The target is the DifB protein from Actinomycetes: MTPAELRTTLLEFALSLPEAWRDAPWGEEDVVVKVRKKIFAFLGSDEDPSSVTVKLRDGHGHAMSLPGAKPTGYGLGRHGWVSLPLAEVAEDVELLCDWVEESYRLVAPKTLVARLDADADPAV

The starting binder is a nanobody, numbered sequentially along its chain: QLQLQESGPGLVKPSETLSLTCTVSGGSIEEEFALWSWIRQPPGKGLEWIGHINYEGNRKYNPSLKNRVTISVDTSKNQFSLKLSSVTAADTAVYYCARINALTGLIDSRGQGTLVTVSS

Computed backbone of the complex, before any changes:
Amino acid sequence: MTPAELRTTLLEFALSLPEAWRDAPWGEEDVVVKVRKKIFAFLGSDEDPSSVTVKLRDGHGHAMSLPGAKPTGYGLGRHGWVSLPLAEVAEDVELLCDWVEESYRLVAPKTLVARLDADADPAV
Amino acid sequence: QLQLQESGPGLVKPSETLSLTCTVSGGSIEEEFALWSWIRQPPGKGLEWIGHINYEGNRKYNPSLKNRVTISVDTSKNQFSLKLSSVTAADTAVYYCARINALTGLIDSRGQGTLVTVSS
Repeated sequence: MTPAELRTTLLEFALSLPEAWRDAPWGEEDVVVKVRKKIFAFLGSDEDPSSVTVKLRDGHGHAMSLPGAKPTGYGLGRHGWVSLPLAEVAEDVELLCDWVEESYRLVAPKTLVARLDADADPAV
Repeated sequence: QLQLQESGPGLVKPSETLSLTCTVSGGSIEEEFALWSWIRQPPGKGLEWIGHINYEGNRKYNPSLKNRVTISVDTSKNQFSLKLSSVTAADTAVYYCARINALTGLIDSRGQGTLVTVSS
């Protein structure tokens, strides 16, 4: 899977989560996905190299072990945010989708997380 | 109550450097998740994000301006600044400084703006 295809897959998955919506606060090169007012995924631009940035707790240690993984800048890394270069992680789309969902669960209102739990396949 | 105020010359000659300072009062520039931002609005056009910096010096610039922009922070003066080099008439705009929340991408405080005209 190319980095661009992976980015598109992650964007589509993020937008499938309850009340998720796309925004570009710093221009179309800086696409984010939000729930209510809060960002839960940064998907940047199509420029190479592309990255995904998500907030993690349970997945944090594993994400930080991957090639090129870094704590997110701007102080976000101190609060669980991890930046992952898509070129280095393109083989594991299901894991990345799980981390996008974890980020959503950490950021979203509890009522929306409860909706997701009520509809979710327990195997996911 | 957080307040932001732009200062600097309102007239800049073509090919020279536009230089503005934003003074932050009623709060600290050393605030976590604050993106100290420069935004401009050319006459008759929408807002254009120029770039931002946090108190630690992490910065990001609009790719269309990147080669001409320097944003700096001076935590001791509670200020941040913009330098835009090699200006032309296209850089004439109202320039705003703003605080954007990194977790939302939303402006939560903005200065009143200052017009900068690029003219001979």

All structures and binding effects described here are computed by a model, not measured.

Problem: How does L35M, in the binder's CDR1, compare with the start?

Solution: It is a better predicted binder and becomes the running best. Like leucine, methionine lies against target Trp26 and Tyr74. Its flexibility may let neighbors settle, since binder Phe33 and Asn58 gain backbone hydrogen bonds to Tyr74, although Leu103 leaves target Trp81.

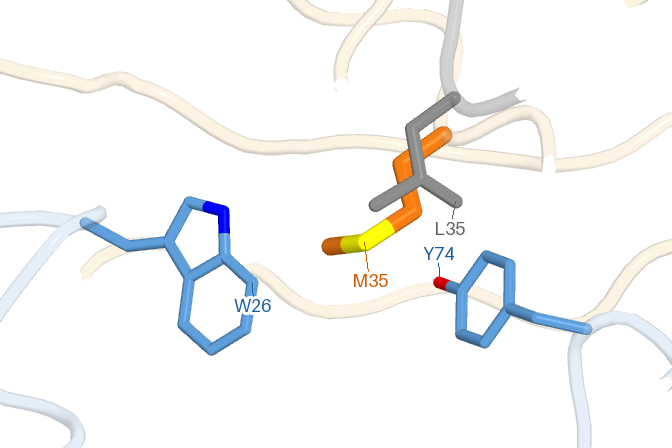
L35M is shown with the old side chain gray, the new one orange, and target Trp26 and Tyr74 blue. In every panel, a dashed line is a polar contact in that particular model; a bond that most other predictions lack is treated as absent in the text.

Problem: What does M35L/N58D/K60D do?

Solution: Predicted binding is greatly reduced, and the model cannot place the binder reliably. Previously, binder Asn58 hydrogen-bonded to target Tyr74, and Lys60 formed a salt bridge with target Asp30. An acid at 60 would plausibly repel Asp30, though that mutation is not tested alone.

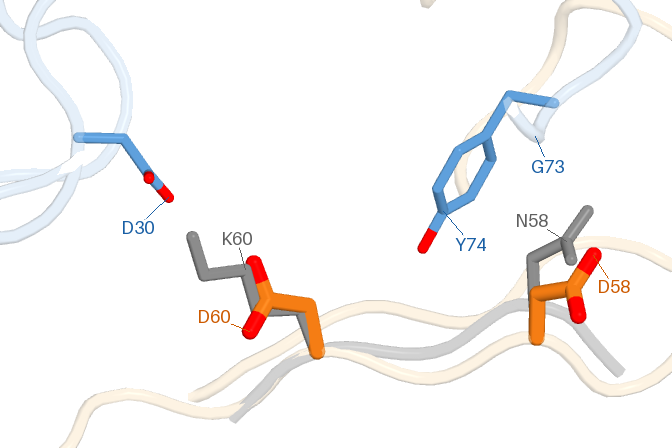
N58D/K60D is overlaid on the earlier pose, beside target Asp30, Gly73 and Tyr74.

Problem: How does E56V, in CDR2, fare?

Solution: It ranks far worse, with no dependable bound structure. Binder Glu56 pairs with Arg78 on a target helix, a salt bridge that neutral valine cannot form. As the only mutation here, it suggests that this charge pair anchors the interface.

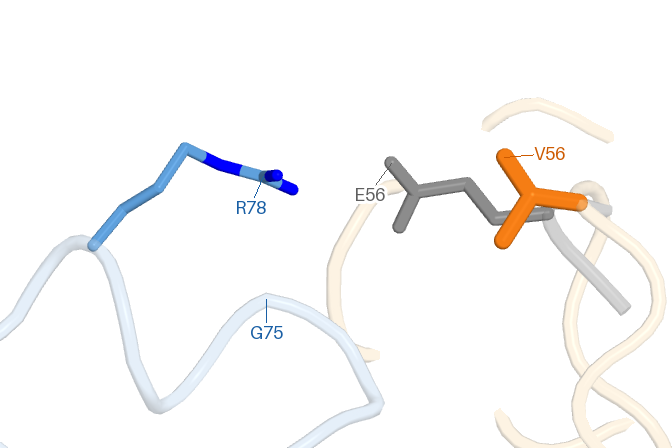
E56V is overlaid on the earlier pose, near target Gly75 and Arg78.

Problem: What follows from F33Y/N58S/G105F, one mutation in each CDR?

Solution: The candidate is a poorer predicted binder. Its Tyr33 adds a hydrogen bond to target His79, and Phe105 covers target Pro25, Trp26, Val32, Ile39 and Phe42, a patch that glycine scarcely reaches. But Ser58 loses asparagine's hydrogen bonds to target Tyr74, and Thr104 slips off target Lys37. These losses may outweigh the added contact.

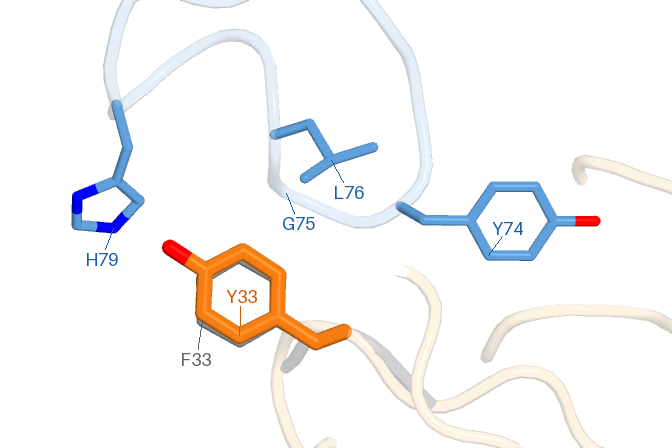
F33Y appears with target Tyr74, Gly75, Leu76 and His79.

Problem: Where does M35L/N58E/A102I rank?

Solution: It ranks better and becomes the running best. In CDR3, Ile102 rests on target Tyr74 and Leu76, which alanine only grazed, so filling this hydrophobic space is a plausible contribution. Binder Glu58 keeps a hydrogen bond to the Tyr74 backbone, and the restored Leu35 keeps methionine's partners. Binder Phe33 loses its backbone bond to Tyr74, while Glu32 settles against target His79.

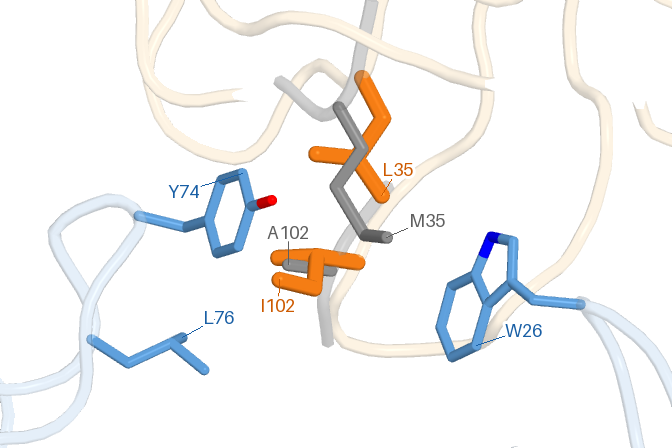
M35L/A102I is shown with target Trp26, Tyr74 and Leu76.

Problem: What is the effect of H52I/N54F/I100Y?

Solution: Predicted binding is essentially unchanged, and the running best stays. Binder Ile52 gives up histidine's hydrogen bond to target Tyr74 and most of its packing. Phe54 extends from Tyr74 to target Gly75, while Tyr100 still meets target Trp26. The gains and losses may cancel.

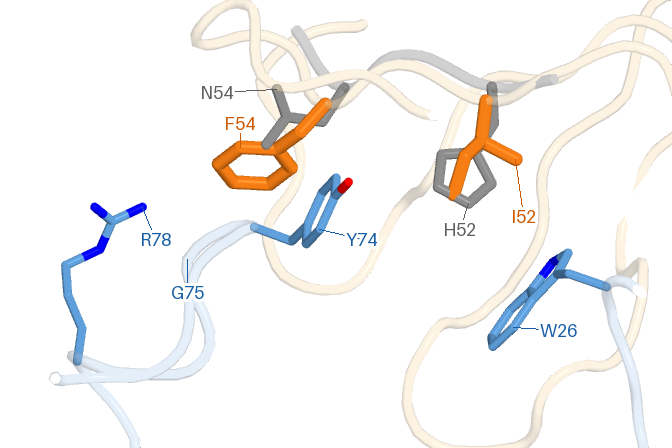
H52I/N54F appears among target Trp26, Tyr74, Gly75 and Arg78.

Problem: How does N54S/G105R/L106Y compare?

Solution: By the model, it is far less likely to bind. Binder Ser54 and Tyr106 retain their respective target partners, Tyr74 and Lys37, and Arg105 even adds a salt bridge to target Asp30. However, binder Arg59 loses its backbone bond to Tyr74, and Thor104 leaves Lys37. Replacing glycine with a long side chain may distort the fit.

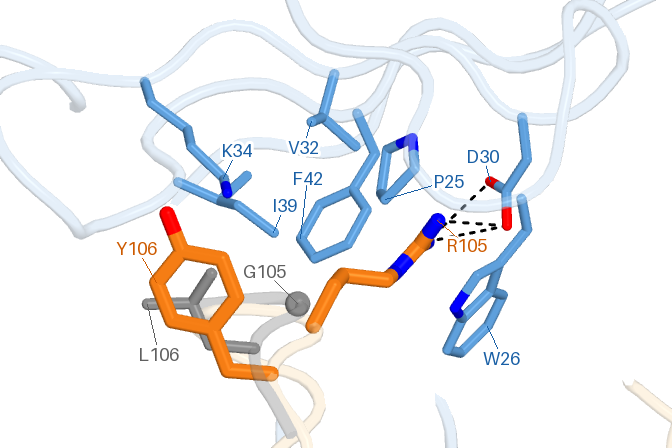
G105R/L106Y is drawn with target residues including Trp26, Asp30 and Lys34.

Problem: What happens with E58D/I100S/L106E?

Solution: It ranks about level with the running best and is not kept. Binder Asp58 preserves the bond to the target's Tyr74 backbone. Ser100 lets go of target Trp26, but Ile102 picks up that ring and target Phe42. Position 106 trades packing against target Lys37 for a salt bridge with Lys34, so the exchanges appear balanced.

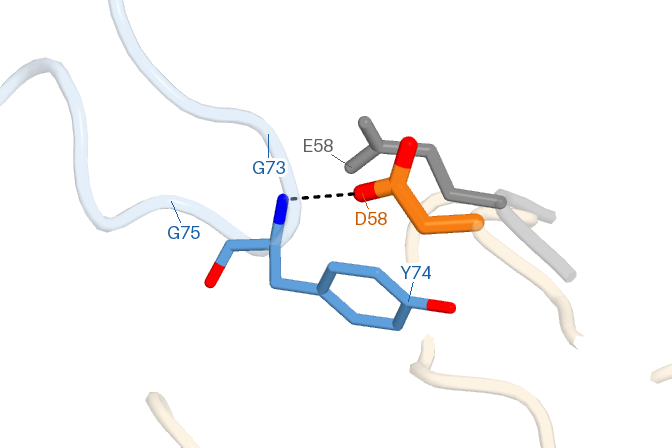
E58D sits beside target Gly73, Tyr74 and Gly75.

Problem: How does the model judge E32H/H52L/L103I?

Solution: It is expected to be a much weaker binder. Its His32 loses glutamate's salt bridge to target Arg78 and hydrogen bond to His79, while Leu52 only brushes target Trp26 and Tyr74. Binder Ile103 keeps the backbone bond to target Ile39 but shifts from Trp81 to Lys38. Disturbing several parts of the site together probably explains the drop.

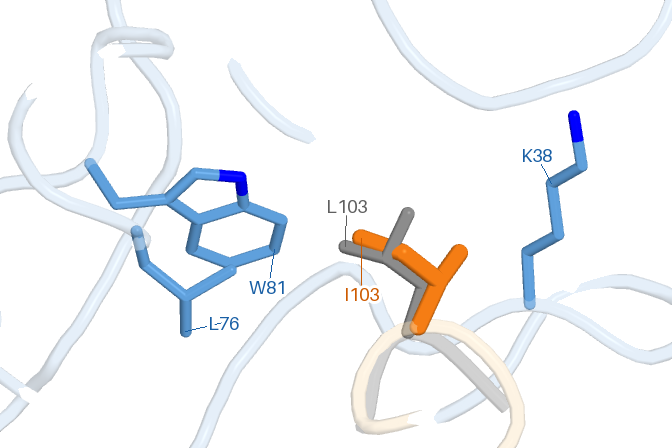
L103I is shown with target Lys38, Leu76 and Trp81.

Problem: What does E32S/R59F/G105F bring?

Solution: Predicted binding is reduced. Binder Phe59 keeps the backbone bond to target Tyr74, and Phe105 again spreads over the patch around target Trp26, which Leu35 now leaves. Short, neutral Ser32 holds neither Arg78 nor His79 of the target, a likely cost.

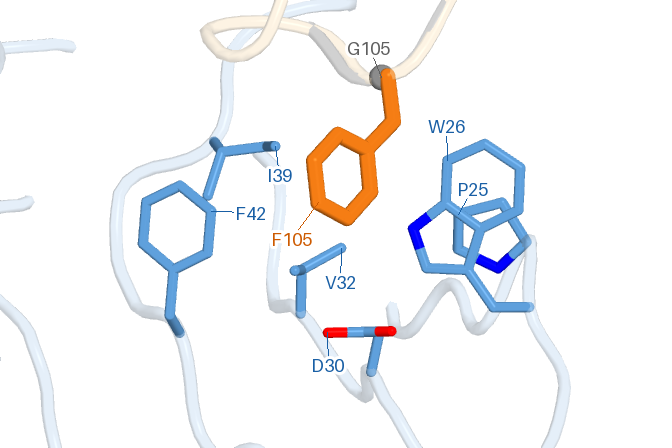
G105F appears with target residues including Pro25, Trp26, Ile39 and Phe42.

Problem: Where does F33Y/R59Y/I100L stand?

Solution: It ranks worse. Binder Tyr33 adds a hydrogen bond to target His79, Tyr59 keeps the backbone bond to target Tyr74, and Leu100 still touches target Trp26. The contacts do not explain the decline.

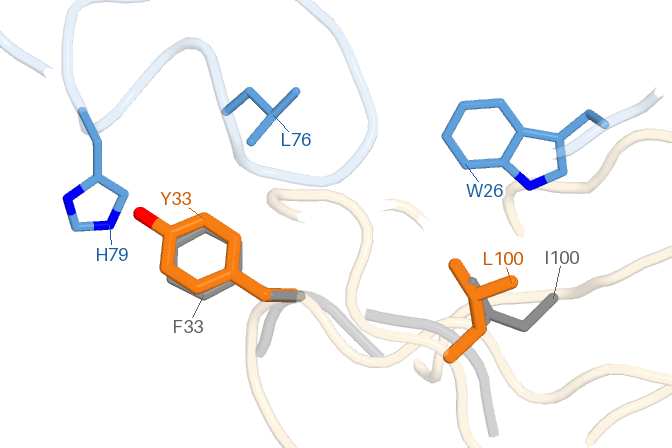
F33Y/I100L is drawn with target Trp26, Leu76 and His79.

Problem: What comes of the CDR1 charge reversal E30K?

Solution: Predicted binding is about the same, and the mutation is not kept. Neither glutamate nor lysine makes lasting contact with the target here, which is probably why the charge matters little.

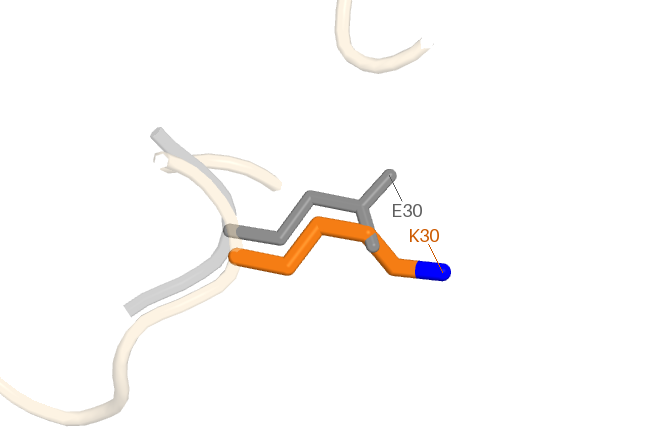
E30K is shown with no target residue near enough to draw.

Problem: How does E58D/R59S/I100G fare?

Solution: This better predicted binder becomes the running best. Its Asp58 and Ser59 keep their hydrogen bonds to target Tyr74. Gly100 gives up target Trp26, while Ile102 gains both Trp26 and Phe42, perhaps using the vacated room. E58D/I100S/L106E showed the same shift without benefit, so that alone cannot explain the gain.

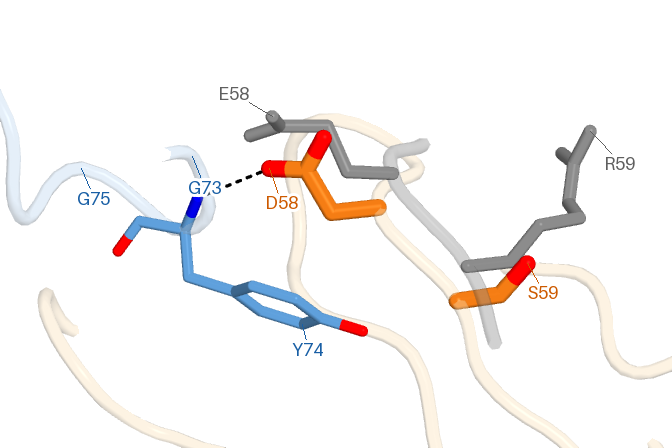
E58D/R59S lies beside target Gly73, Tyr74 and Gly75.

Problem: What is the result of E56W/S59L/L103Y?

Solution: The candidate is expected to be a weaker binder. Its Leu59 and Tyr103 preserve their predecessors' contacts, but Trp56 hardly reaches target Arg78. Binder Asn54 also leaves target Tyr74, and Ile102 leaves target Phe42. As with E56V, the missing salt bridge is a likely cause.

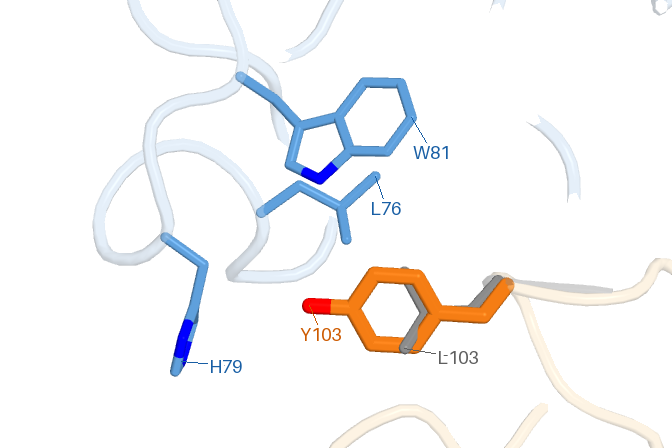
L103Y appears with target Leu76, His79 and Trp81.

Problem: How does E32Q/L35F/T104Y compare?

Solution: The model finds it far less likely to bind and gives no trustworthy complex. Binder Gln32 lacks the charge that paired with target Arg78. The larger Phe35 might crowd target Trp26 and Tyr74, and Tyr104 might disturb threonine's former seat at target Lys34 and Lys37.

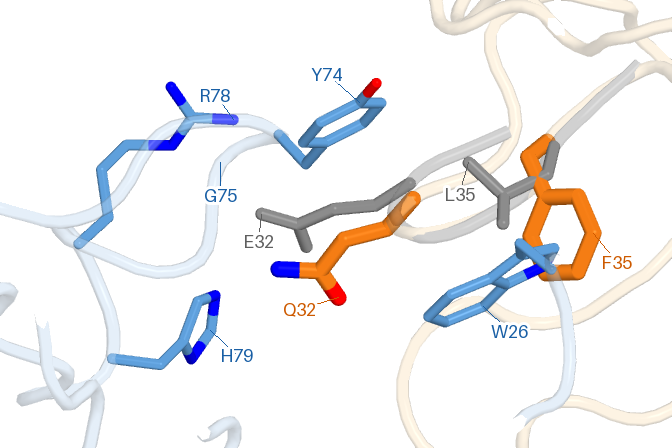
E32Q/L35F is overlaid on the earlier pose, near target Trp26, Tyr74, Arg78 and His79.

Problem: What does N54D/S59F/G105D do?

Solution: It ranks far worse. Binder Asp54 still touches target Tyr74, but Phe59 loses the backbone bond to it. Asp105 gains a salt bridge with target Lys34 while approaching target Asp23, so repulsion and the loss of glycine's flexibility may both count against it.

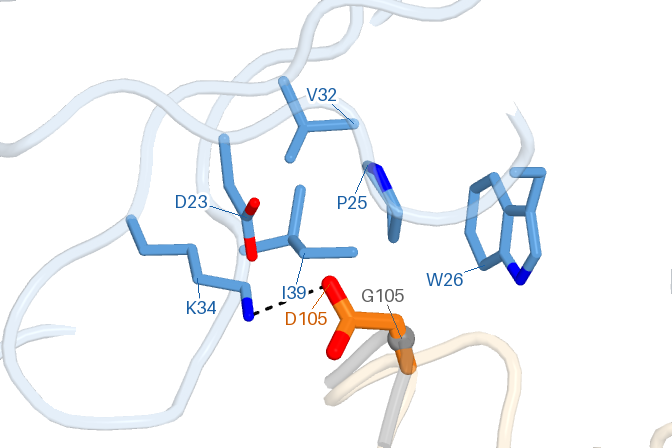
G105D is shown with target residues including Asp23, Trp26 and Lys34.

The best design overall comes from the E58D/R59S/I100G candidate. It differs from the start by N58D/R59S/I100G/A102I and is a far better predicted binder: QLQLQESGPGLVKPSETLSLTCTVSGGSIEEEFALWSWIRQPPGKGLEWIGHINYEGDSKYNPSLKNRVTISVDTSKNQFSLKLSSVTAADTAVYYCARGNILTGLIDSRGQGTLVTVSS

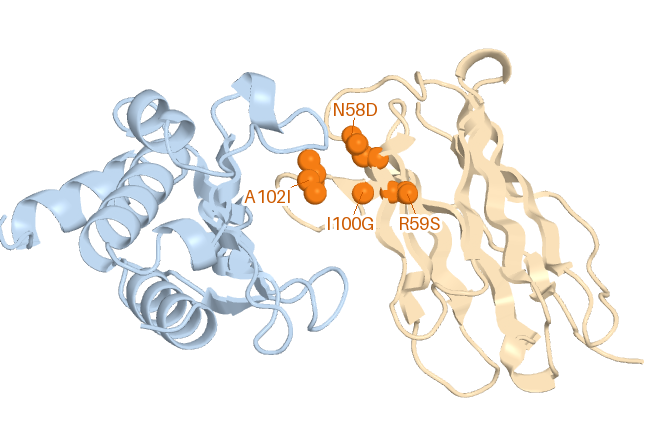
The final complex shows the target in pale blue, the binder in pale orange, and side chains that differ from the start as orange spheres.

The predictions favor a binder that surrounds target Trp26 and Tyr74 with moderately sized side chains: leucine or methionine at 35, histidine at 52 and isoleucine at 102, alongside which position 100 can be small. Hydrogen bonds from binder Asp58 or Glu58 and the backbone of 59 also hold Tyr74. Around this core, the favored charges are glutamates at 32 and 56 facing target Arg78, and lysine at 60 facing target Asp30. Binder Phe33 and Leu103 cover target Leu76, while the backbones of 103 and 104 bond to target Ile39 and Lys34.

The predictions disfavor removing those charges, most clearly at 56. Every candidate that replaces binder Gly105 or carries Tyr33 also ranks worse despite new contacts, though always in the company of other mutations.